# Fitting an antibody Fv to a fungal DRBM domain

How do you grip a surface where leucines and alanines sit among loop backbone and a few charged side chains? The binder has to cover greasy surface while compensating the polar groups it takes out of water. That is the problem at this site on a DRBM domain-containing protein from Coniophora puteana. Nothing here has been assayed: all structures and effects on binding are computed.

Target: MAEKKLPLHQAQNTGMPNGQHNKMDLNNFLQSLPNGSLLKASGASWGMAEKGPDHDRIWRATLTIAGRTWHGEARTKRDAEDVAAAEALAALKNQ

Starting Fv: VH: QVQLQESGPGLVAPSQSLSITCTVSGFSLSSSIINWVRQPPGKGLEWLGMISSDGTAGYNSALKSRLSISKDNSKSQVFLKMNSLHTDDTARYYCARIEPGESTYWGQGTTVTVSS VL: DIVLTQSPASLSASVGETVTITCRASGNVFGYLAWYQQKQGKSPQLLVYYASTLADGVPSRFSGSGSGTQYSLKINSLQPDDFGSYYCQHLYDVQTFGGGTKLEIK

The two are predicted to dock like this:
């Protein structure tokens, strides 16, 4: 994927590549909450770790909001975060 | 050892303003969320508002026009001010550290009586 | 704002009985619901957070459940120390407390 992108200038250079949509949506969701919201007051906290052998490395992102955690795994840090953000949105927002 | 303690005026006349100070120890206000809650005699708990670690305050919608919450991180103090008091504002006032996934810590509360 | 309605407002029960207290929300709070116990003359104490997770040191005879707009606190095998008032609280948007439930010894 990183080497060959389907219409690269259409998909990636708008600042909205595959997967990053969910992290931005999560941030927008949290900002939309009133100041009395614990979710807004706590915000999102991110952790990141490598997994696997050196030649087959993957990333595990950990997202914490208001005492709850979600995880995402992918070949890039950005995609791992996006997976975790998608899980959190599904759990915290109407679909 | 986390501690919170409220200090207030005790008796206040109607139409005047209430000021209560919450003094905390055992944790840093710069990384904590502090809530204000009151309880009229014989009645339930009412959330008044909170101040987040960055100093942003949120308020009970019905009371927002009369409330102000602020803090001084260096003094480990949080301040509640309520204007235009009514006798209905008679209550025990608490400050509390209320954060999900962690224990909650409450002060002992301070009683404020609004009476002429 | 989301309103929390607790039921019952009061109840009497004997030591050893099992009781259930309910909290209904006027809108989805997505499991950001806590339960507190308050003894007369004392500050509230956290029992349950995120709907079903027991706070440290809380006996396992307490349990929370629910999702969406319907939540419950169950107390199995009541002990003398369990009598007092119970409150639900949501923390999802502008926080509010339920009206409370007084649990008295029969």
């Amino acid at each position: 994927m990183a080497e060959k992108k389907l219409p690269l200038h259409q998909a990636q250079n708008t600042g909205m590549p595959n997967g990053q949509h969910n992290k931005m949506d999560l941030n927008n969701f949290l900002q939309s909450l009133p100041n009395g919201s614990l979710l807004k007051a706590s915000g999102a906290s991110w952790g990141m770790a490598e997994k696997g052998p050196d030649h087959d490395r993957i990333w595990r992102a950990t997202l914490t909001i208001a005492g709850r955690t979600w995880h995402g795994e992918a070949r890039t840090k950005r995609d791992a975060e996006d997976v975790a953000a998608a899980e959190a949105l599904a759990a915290l927002k109407n679909q | 050892q986390v501690q919170l303690q409220e200090s207030g005026p005790g008796l206040v006349a109607p139409s005047q303003s209430l000021s209560i100070t919450c003094t905390v120890s055992g944790f840093s206000l710069s990384s904590s969320i502090i809530n204000w809650v009151r309880q009229p005699p014989g009645k339930g708990l009412e959330w008044l508002g909170m101040i987040s670690s960055d100093g942003t305050a949120g308020y009970n919608s019905a009371l927002k026009s009369r409330l102000s919450i602020s803090k001084d991180n260096s003094k480990s103090q949080v301040f509640l001010k309520m204007n235009s008091l009514h006798t209905d504002d008679t209550a025990r006032y608490y400050c509390a550290r209320i954060e999900p996934g962690e224990s909650t810590y409450w002060g002992q509360g301070t009683t404020v009586t609004v009476s002429s | 704002d989301i309103v929390l309605t607790q039921s019952p407002a009061s109840l009497s029960a004997s030591v050893g009985e099992t009781v259930t207290i309910t909290c209904r929300a006027s809108g989805n709070v997505f499991g950001y619901l806590a339960w507190y116990q308050q003894k007369q003359g004392k500050s509230p104490q956290l029992l349950v957070y995120y709907a079903s997770t027991l706070a440290d040191g809380v006996p396992s005879r307490f349990s929370g459940s629910g999702s969406g707009t319907q939540y419950s606190l169950k107390i199995n095998s009541l002990q003398p120390d369990d009598f007092g008032s119970y409150y639900c609280q949501h923390l999802y948007d502008v926080q509010t407390f339920g009206g409370g439930t007084k649990l008295e010894i029969k």

Binder residues carry HC (heavy chain) or LC (light chain), and unlabelled residues are the target's. Numbering is sequential along each chain, not an antibody scheme.

## The light-chain loops

In the starting model, LC CDR3 runs along the target's Pro34–Ser37 loop and onto helical Leu38 and Leu39. LC CDR1 and CDR2 reach Ala66, Arg68 and Leu92, while the heavy chain meets Asn35, Gly36, Leu38, Ala41 and Ala66. This design is the initial running best.

Combining LC F30W, LC Y50M and LC Q95Y is expected to lower affinity sharply. The candidate has no reliable modelled pose. Originally, LC Phe30 rests against Leu92 and Lys93, LC Tyr50 hydrogen-bonds to Arg68, and LC Gln95 bonds to the Gly36 backbone. Methionine cannot replace the tyrosine's bond and the larger rings may crowd their sites, but these effects can't be separated.

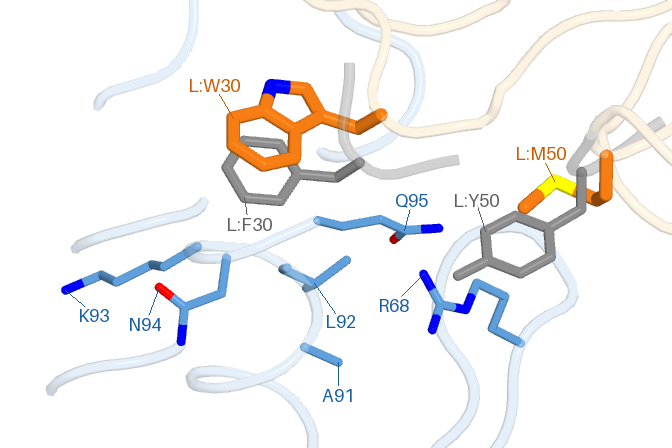
LC F30W and LC Y50M near Arg68, Leu92 and Lys93, with old side chains gray, new ones orange and target residues blue. Only one of the repeated predictions is pictured each time, with dashes for its possible hydrogen bonds; a bond that most other predictions lack is treated as absent in the text.

Next, LC Y92D with LC V94Y is a large predicted regression from the running best. Again the docking is uncertain. LC Tyr92 normally covers Leu39 and bonds to the Leu92 backbone, while LC Val94 touches Pro34. Aspartate probably falls short of that backbone and puts charge beside a leucine, though the added bulk near Pro34 could also hurt.

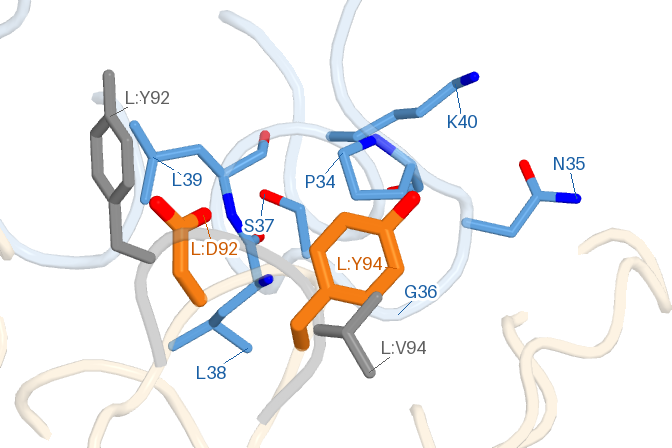
LC Y92D and LC V94Y laid onto the earlier pose, beside the target's Pro34–Lys40 stretch.

The candidate bearing HC S103I, LC G31S and LC D93G sticks better than the running best in the prediction, and all three mutations carry forward. The first two positions have no stable target contact before or after. LC Asp93 leans on Pro34, whereas glycine just grazes Pro34, Gly36 and Ser37. Removing a carboxylate might make this loop cheaper to bury, but the contacts don't settle the cause.

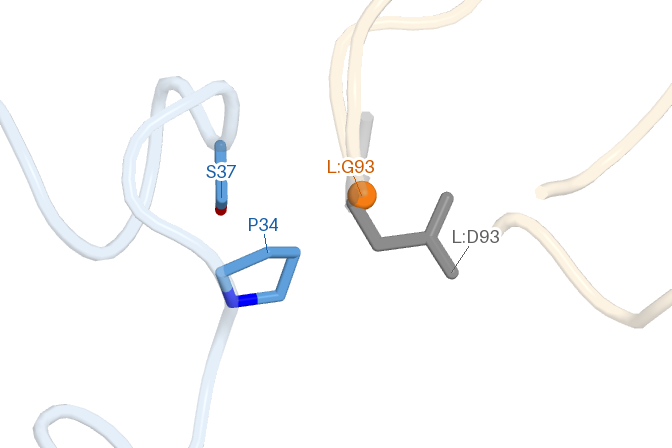
LC D93G beside Pro34 and Ser37.

## HC CDR3 and the Ala66–Gly67 loop

HC S32A, HC G101M and LC A55K together likely make a looser binder than the running best. Only the methionine reaches the target, touching Ala66 and Gly67 where glycine had no lasting contact. LC Gln95 also gains contact with Leu38, but LC Tyr32 loses its bond to the Ile65 backbone.

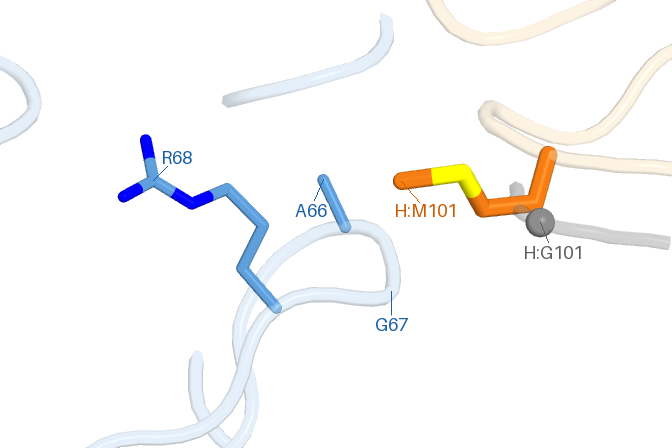
HC G101M near Ala66, Gly67 and Arg68.

Pairing HC G101M with LC T53K is also expected to lower affinity. The methionine touches Gly67, LC position 53 remains out of contact, and the HC Ala57 backbone gains a bond to Asn35. Both methionine candidates add contacts yet fall behind, suggesting that the loop benefits from glycine's flexibility. Both also add a lysine, so that remains an inference.

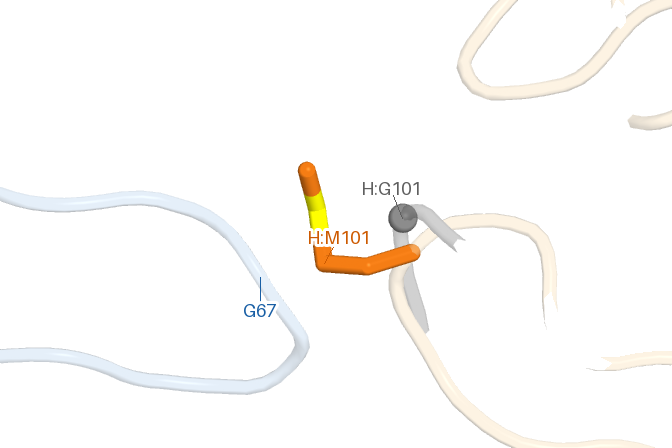
HC G101M beside Gly67.

## The contacts around Gly36, Ala41 and Arg68

HC M50N with LC Y50E is a steep predicted step down from the running best. No dependable pose emerges. In the running best, HC Met50 covers Gly36 and Ala41, while LC Tyr50 lies against Gly67 and Arg68 and bonds to the Ala66–Gly67 backbone. Glutamate near arginine sounds attractive, but any attraction apparently fails to repay the loss of two largely nonpolar side chains.

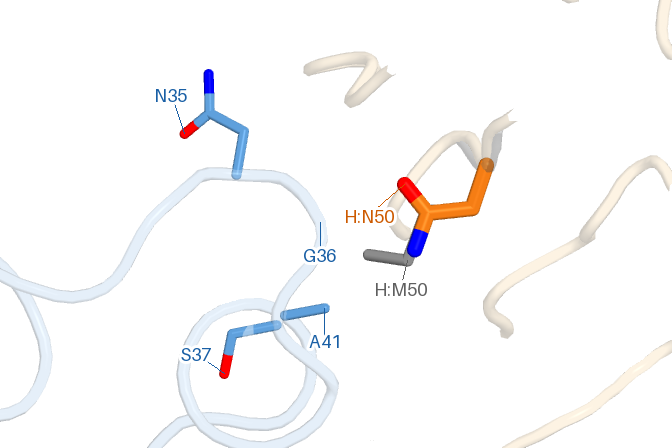
HC M50N laid onto the earlier pose, near Asn35, Gly36, Ser37 and Ala41.

With LC F30N, LC Y50D and LC L91S, the binder is predicted to stick far worse than the running best. It also docks differently. The original residues cover Ala91–Lys93, Gly67–Arg68 and Leu38, respectively. Now LC Asn30 bonds to His9, Gln12 and Glu87, and LC Ser91 to Thr69 and His71. LC Asp50 forms a salt bridge with Arg60 but sits near the like charge of Glu73. Stripping out so much hydrophobic surface plausibly removes the reason to occupy the original site.

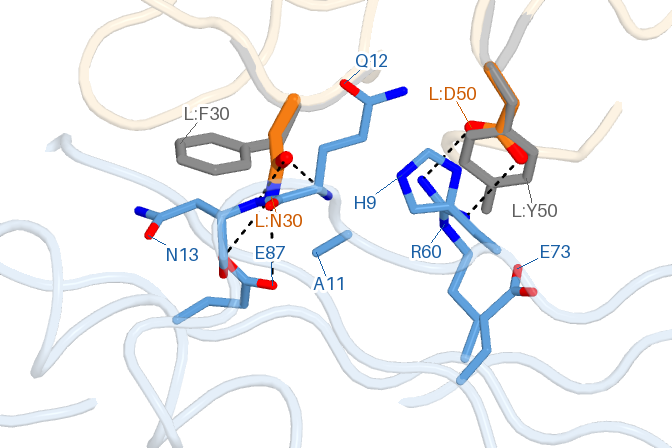
LC F30N and LC Y50D, with the old binder laid onto the new pose near His9, Gln12, Arg60, Glu73 and Glu87.

HC I33F, HC G58F and HC P100A likely loosen binding greatly. The model cannot place this candidate with confidence. HC Ile33 ordinarily meets Ala41, HC Gly58 skims Asn35 and Gly36, and HC Pro100 contacts Leu38 and Ala66. There may be no room for two phenyl rings, and alanine gives up proline's rigidity.

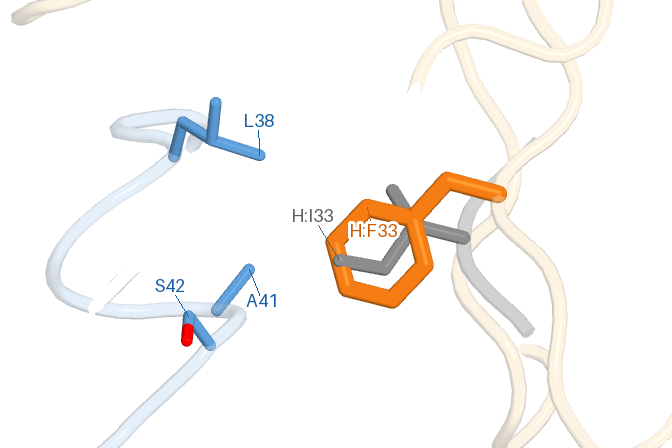
HC I33F near Leu38, Ala41 and Ser42.

HC T56A plus LC F30G is expected to cut affinity heavily. The pose is unresolved here too. Alanine trims the side chain that meets Asn35, and glycine deletes the ring covering Ala91, Leu92 and Lys93. The ring looks like the larger loss, although neither mutation is tested alone.

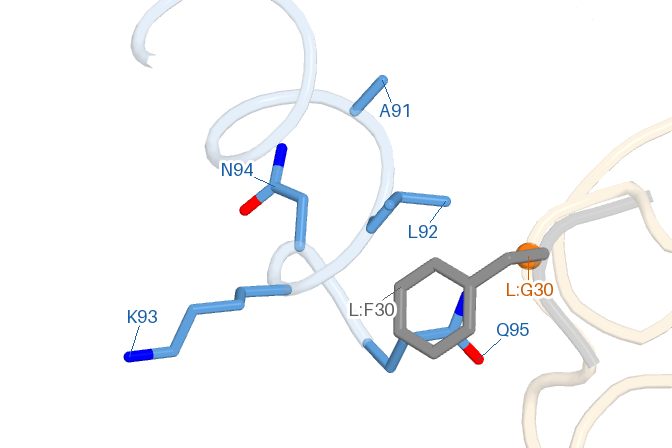
LC F30G beside the target's Ala91–Gln95 stretch.

LC F30I with LC Y50W amounts to little predicted change from the running best, which stays in place. Isoleucine keeps Leu92 but gives up Ala91, Lys93 and the backbone bond to Arg68. Tryptophan still contacts Arg68 and bonds to the Ala66 backbone. Elsewhere, HC Pro100 gains Ser42 and LC Tyr32 trades Leu92 for Leu38, while LC Tyr32 and LC Tyr92 lose their bonds to the Ile65 and Leu92 backbones. Preserving a hydrophobe and a hydrogen-bonding ring seems sufficient for this pair.

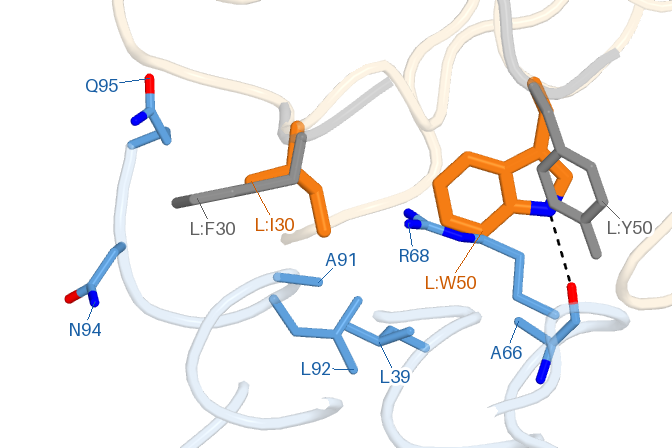
LC F30I and LC Y50W near Ala66, Arg68 and Leu92.

## HC CDR2 and its neighbours

The candidate bearing HC S53K and HC E102G is modelled to stick better than the running best, and both mutations are kept. The lysine brushes Ser42, which serine did not stably reach, and HC position 102 stays out of contact. HC Ile98 takes over the Leu38 contact from HC Pro100. A resettled CDR3 or the more positive charge could help, but no new salt bridge explains the gain.

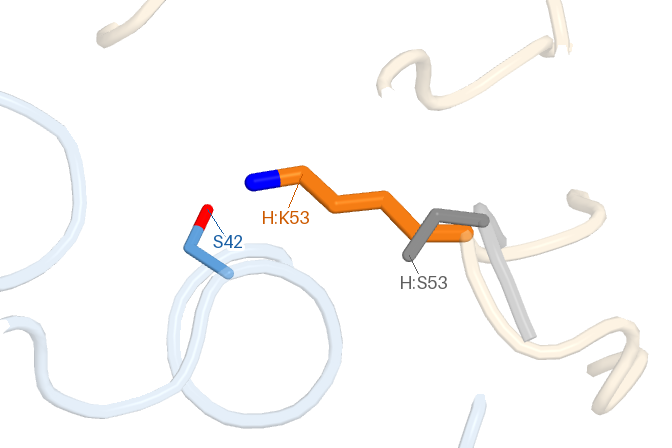
HC S53K beside Ser42.

HC S52R, HC G58P and HC P100F likely make a far looser binder than the running best. It has no trustworthy pose. HC Ser52 sits against Ala41, HC Gly58 lies close to Asn35 and Gly36, and HC Pro100 meets Ala66 and Gly67. All three replacements are larger, and two change backbone freedom, so crowding or loop distortion is plausible.

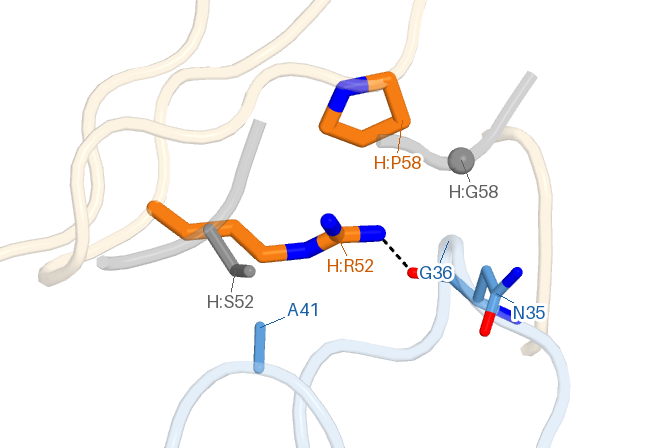
HC S52R and HC G58P near Asn35, Gly36 and Ala41.

HC M50W, HC T56L and LC F30D are expected to lower affinity drastically. Docking is again inconclusive. Tryptophan may be too broad for methionine's place over Gly36 and Ala41, and leucine removes a hydroxyl beside Asn35. Aspartate offers little to the Leu92–Asn94 surface that phenylalanine covers.

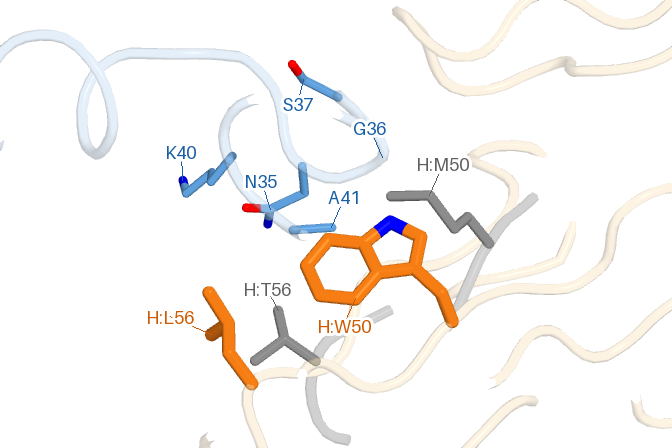
HC M50W and HC T56L near Asn35, Gly36 and Ala41.

## The Leu38–Leu39 patch

HC I98L, LC Y32F and LC Y50H together are a predicted improvement on the running best, and all carry forward. Leucine keeps the Leu38 contact. LC Phe32 gives up tyrosine's bond to Ile65 but retains Leu39, Ala66 and Leu92 and adds Arg68, so the hydroxyl appears dispensable here. LC Tyr50 by now contacts only Arg68, whereas histidine also meets Gly67 and bonds to the Ala66 backbone. The rings may fit better together, though no single mutation can take the credit.

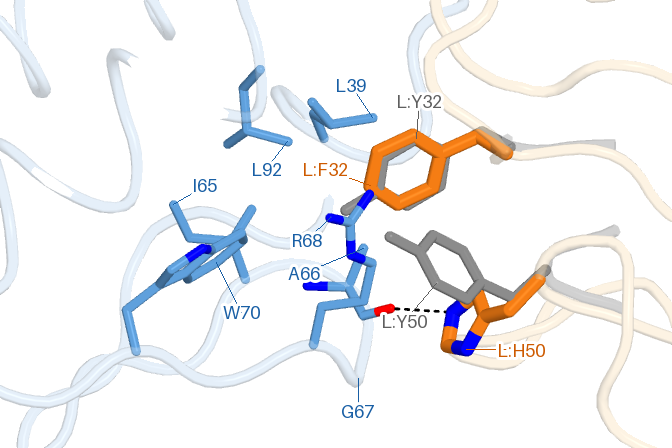
LC Y32F and LC Y50H near Leu39, Ala66, Gly67, Arg68 and Leu92.

Carrying HC G58N, HC L98I and LC F32L, the binder is predicted to stick much worse than the running best. LC Leu32 keeps only Leu39, losing Ala66, Arg68 and Leu92, and LC Tyr92 loses contact with Phe29. HC Asn58 meets Asn35, but HC Thr56 and HC Ala57 let go of it. HC Ile98 still touches Leu38, and HC Pro100 gains Gly67. Since earlier running bests have that isoleucine, the missing ring and a disturbed CDR2 are the likelier causes.

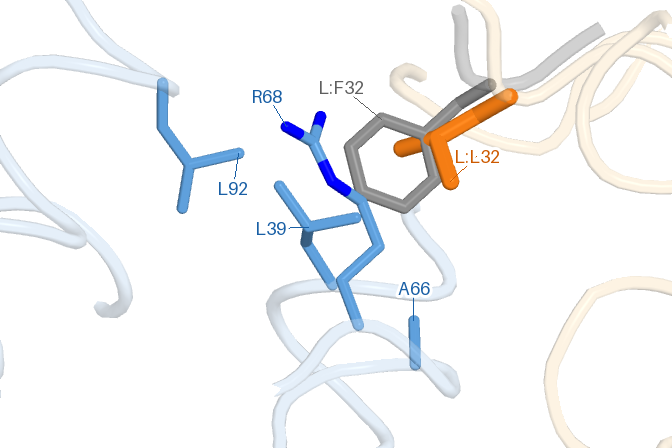
LC F32L near Leu39, Ala66, Arg68 and Leu92.

## What this target wants

The best design overall carries HC S53K, I98L, E102G and S103I, with LC G31S, Y32F, Y50H and D93G. It is predicted to bind far better than the start, with a confidently modelled interface.

Final Fv: VH: QVQLQESGPGLVAPSQSLSITCTVSGFSLSSSIINWVRQPPGKGLEWLGMISKDGTAGYNSALKSRLSISKDNSKSQVFLKMNSLHTDDTARYYCARLEPGGITYWGQGTTVTVSS VL: DIVLTQSPASLSASVGETVTITCRASGNVFSFLAWYQQKQGKSPQLLVYHASTLADGVPSRFSGSGSGTQYSLKINSLQPDDFGSYYCQHLYGVQTFGGGTKLEIK

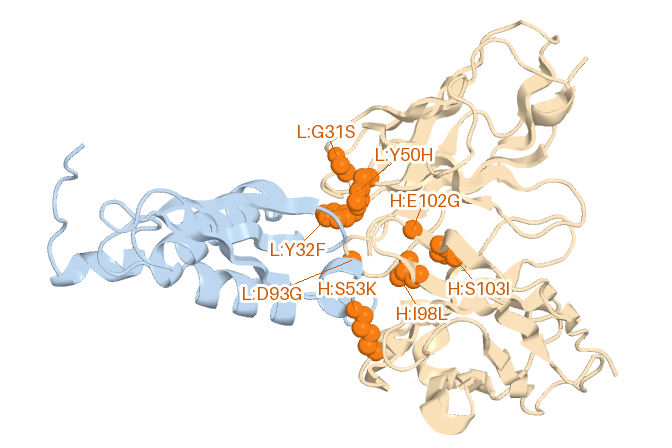
The final complex, with the target pale blue, the binder pale orange and side chains that differ from the start as orange spheres.

The predictions favor hydrophobic cover for the target's leucines: LC Leu91 and HC Leu98 on Leu38, LC Phe32 and LC Tyr92 on Leu39, and phenylalanine or isoleucine at LC position 30 on Leu92. Beside Ala66 and Arg68, they favor a ring that can hydrogen-bond at LC position 50.

The Pro34–Leu38 stretch appears to want a close fit, with backbone-mediated bonds from LC Leu91, LC Tyr92, LC Gln95 and HC Ala57. Keep HC Met50 over Gly36 and Ala41, HC Pro100 against Ala66, and glycine at HC positions 58 and 101.

The predictions disfavor acids or small polar residues in place of the LC rings, and extra bulk against Asn35, Gly36 and Ala41. Every candidate changes several residues, so these preferences are inferred from combinations.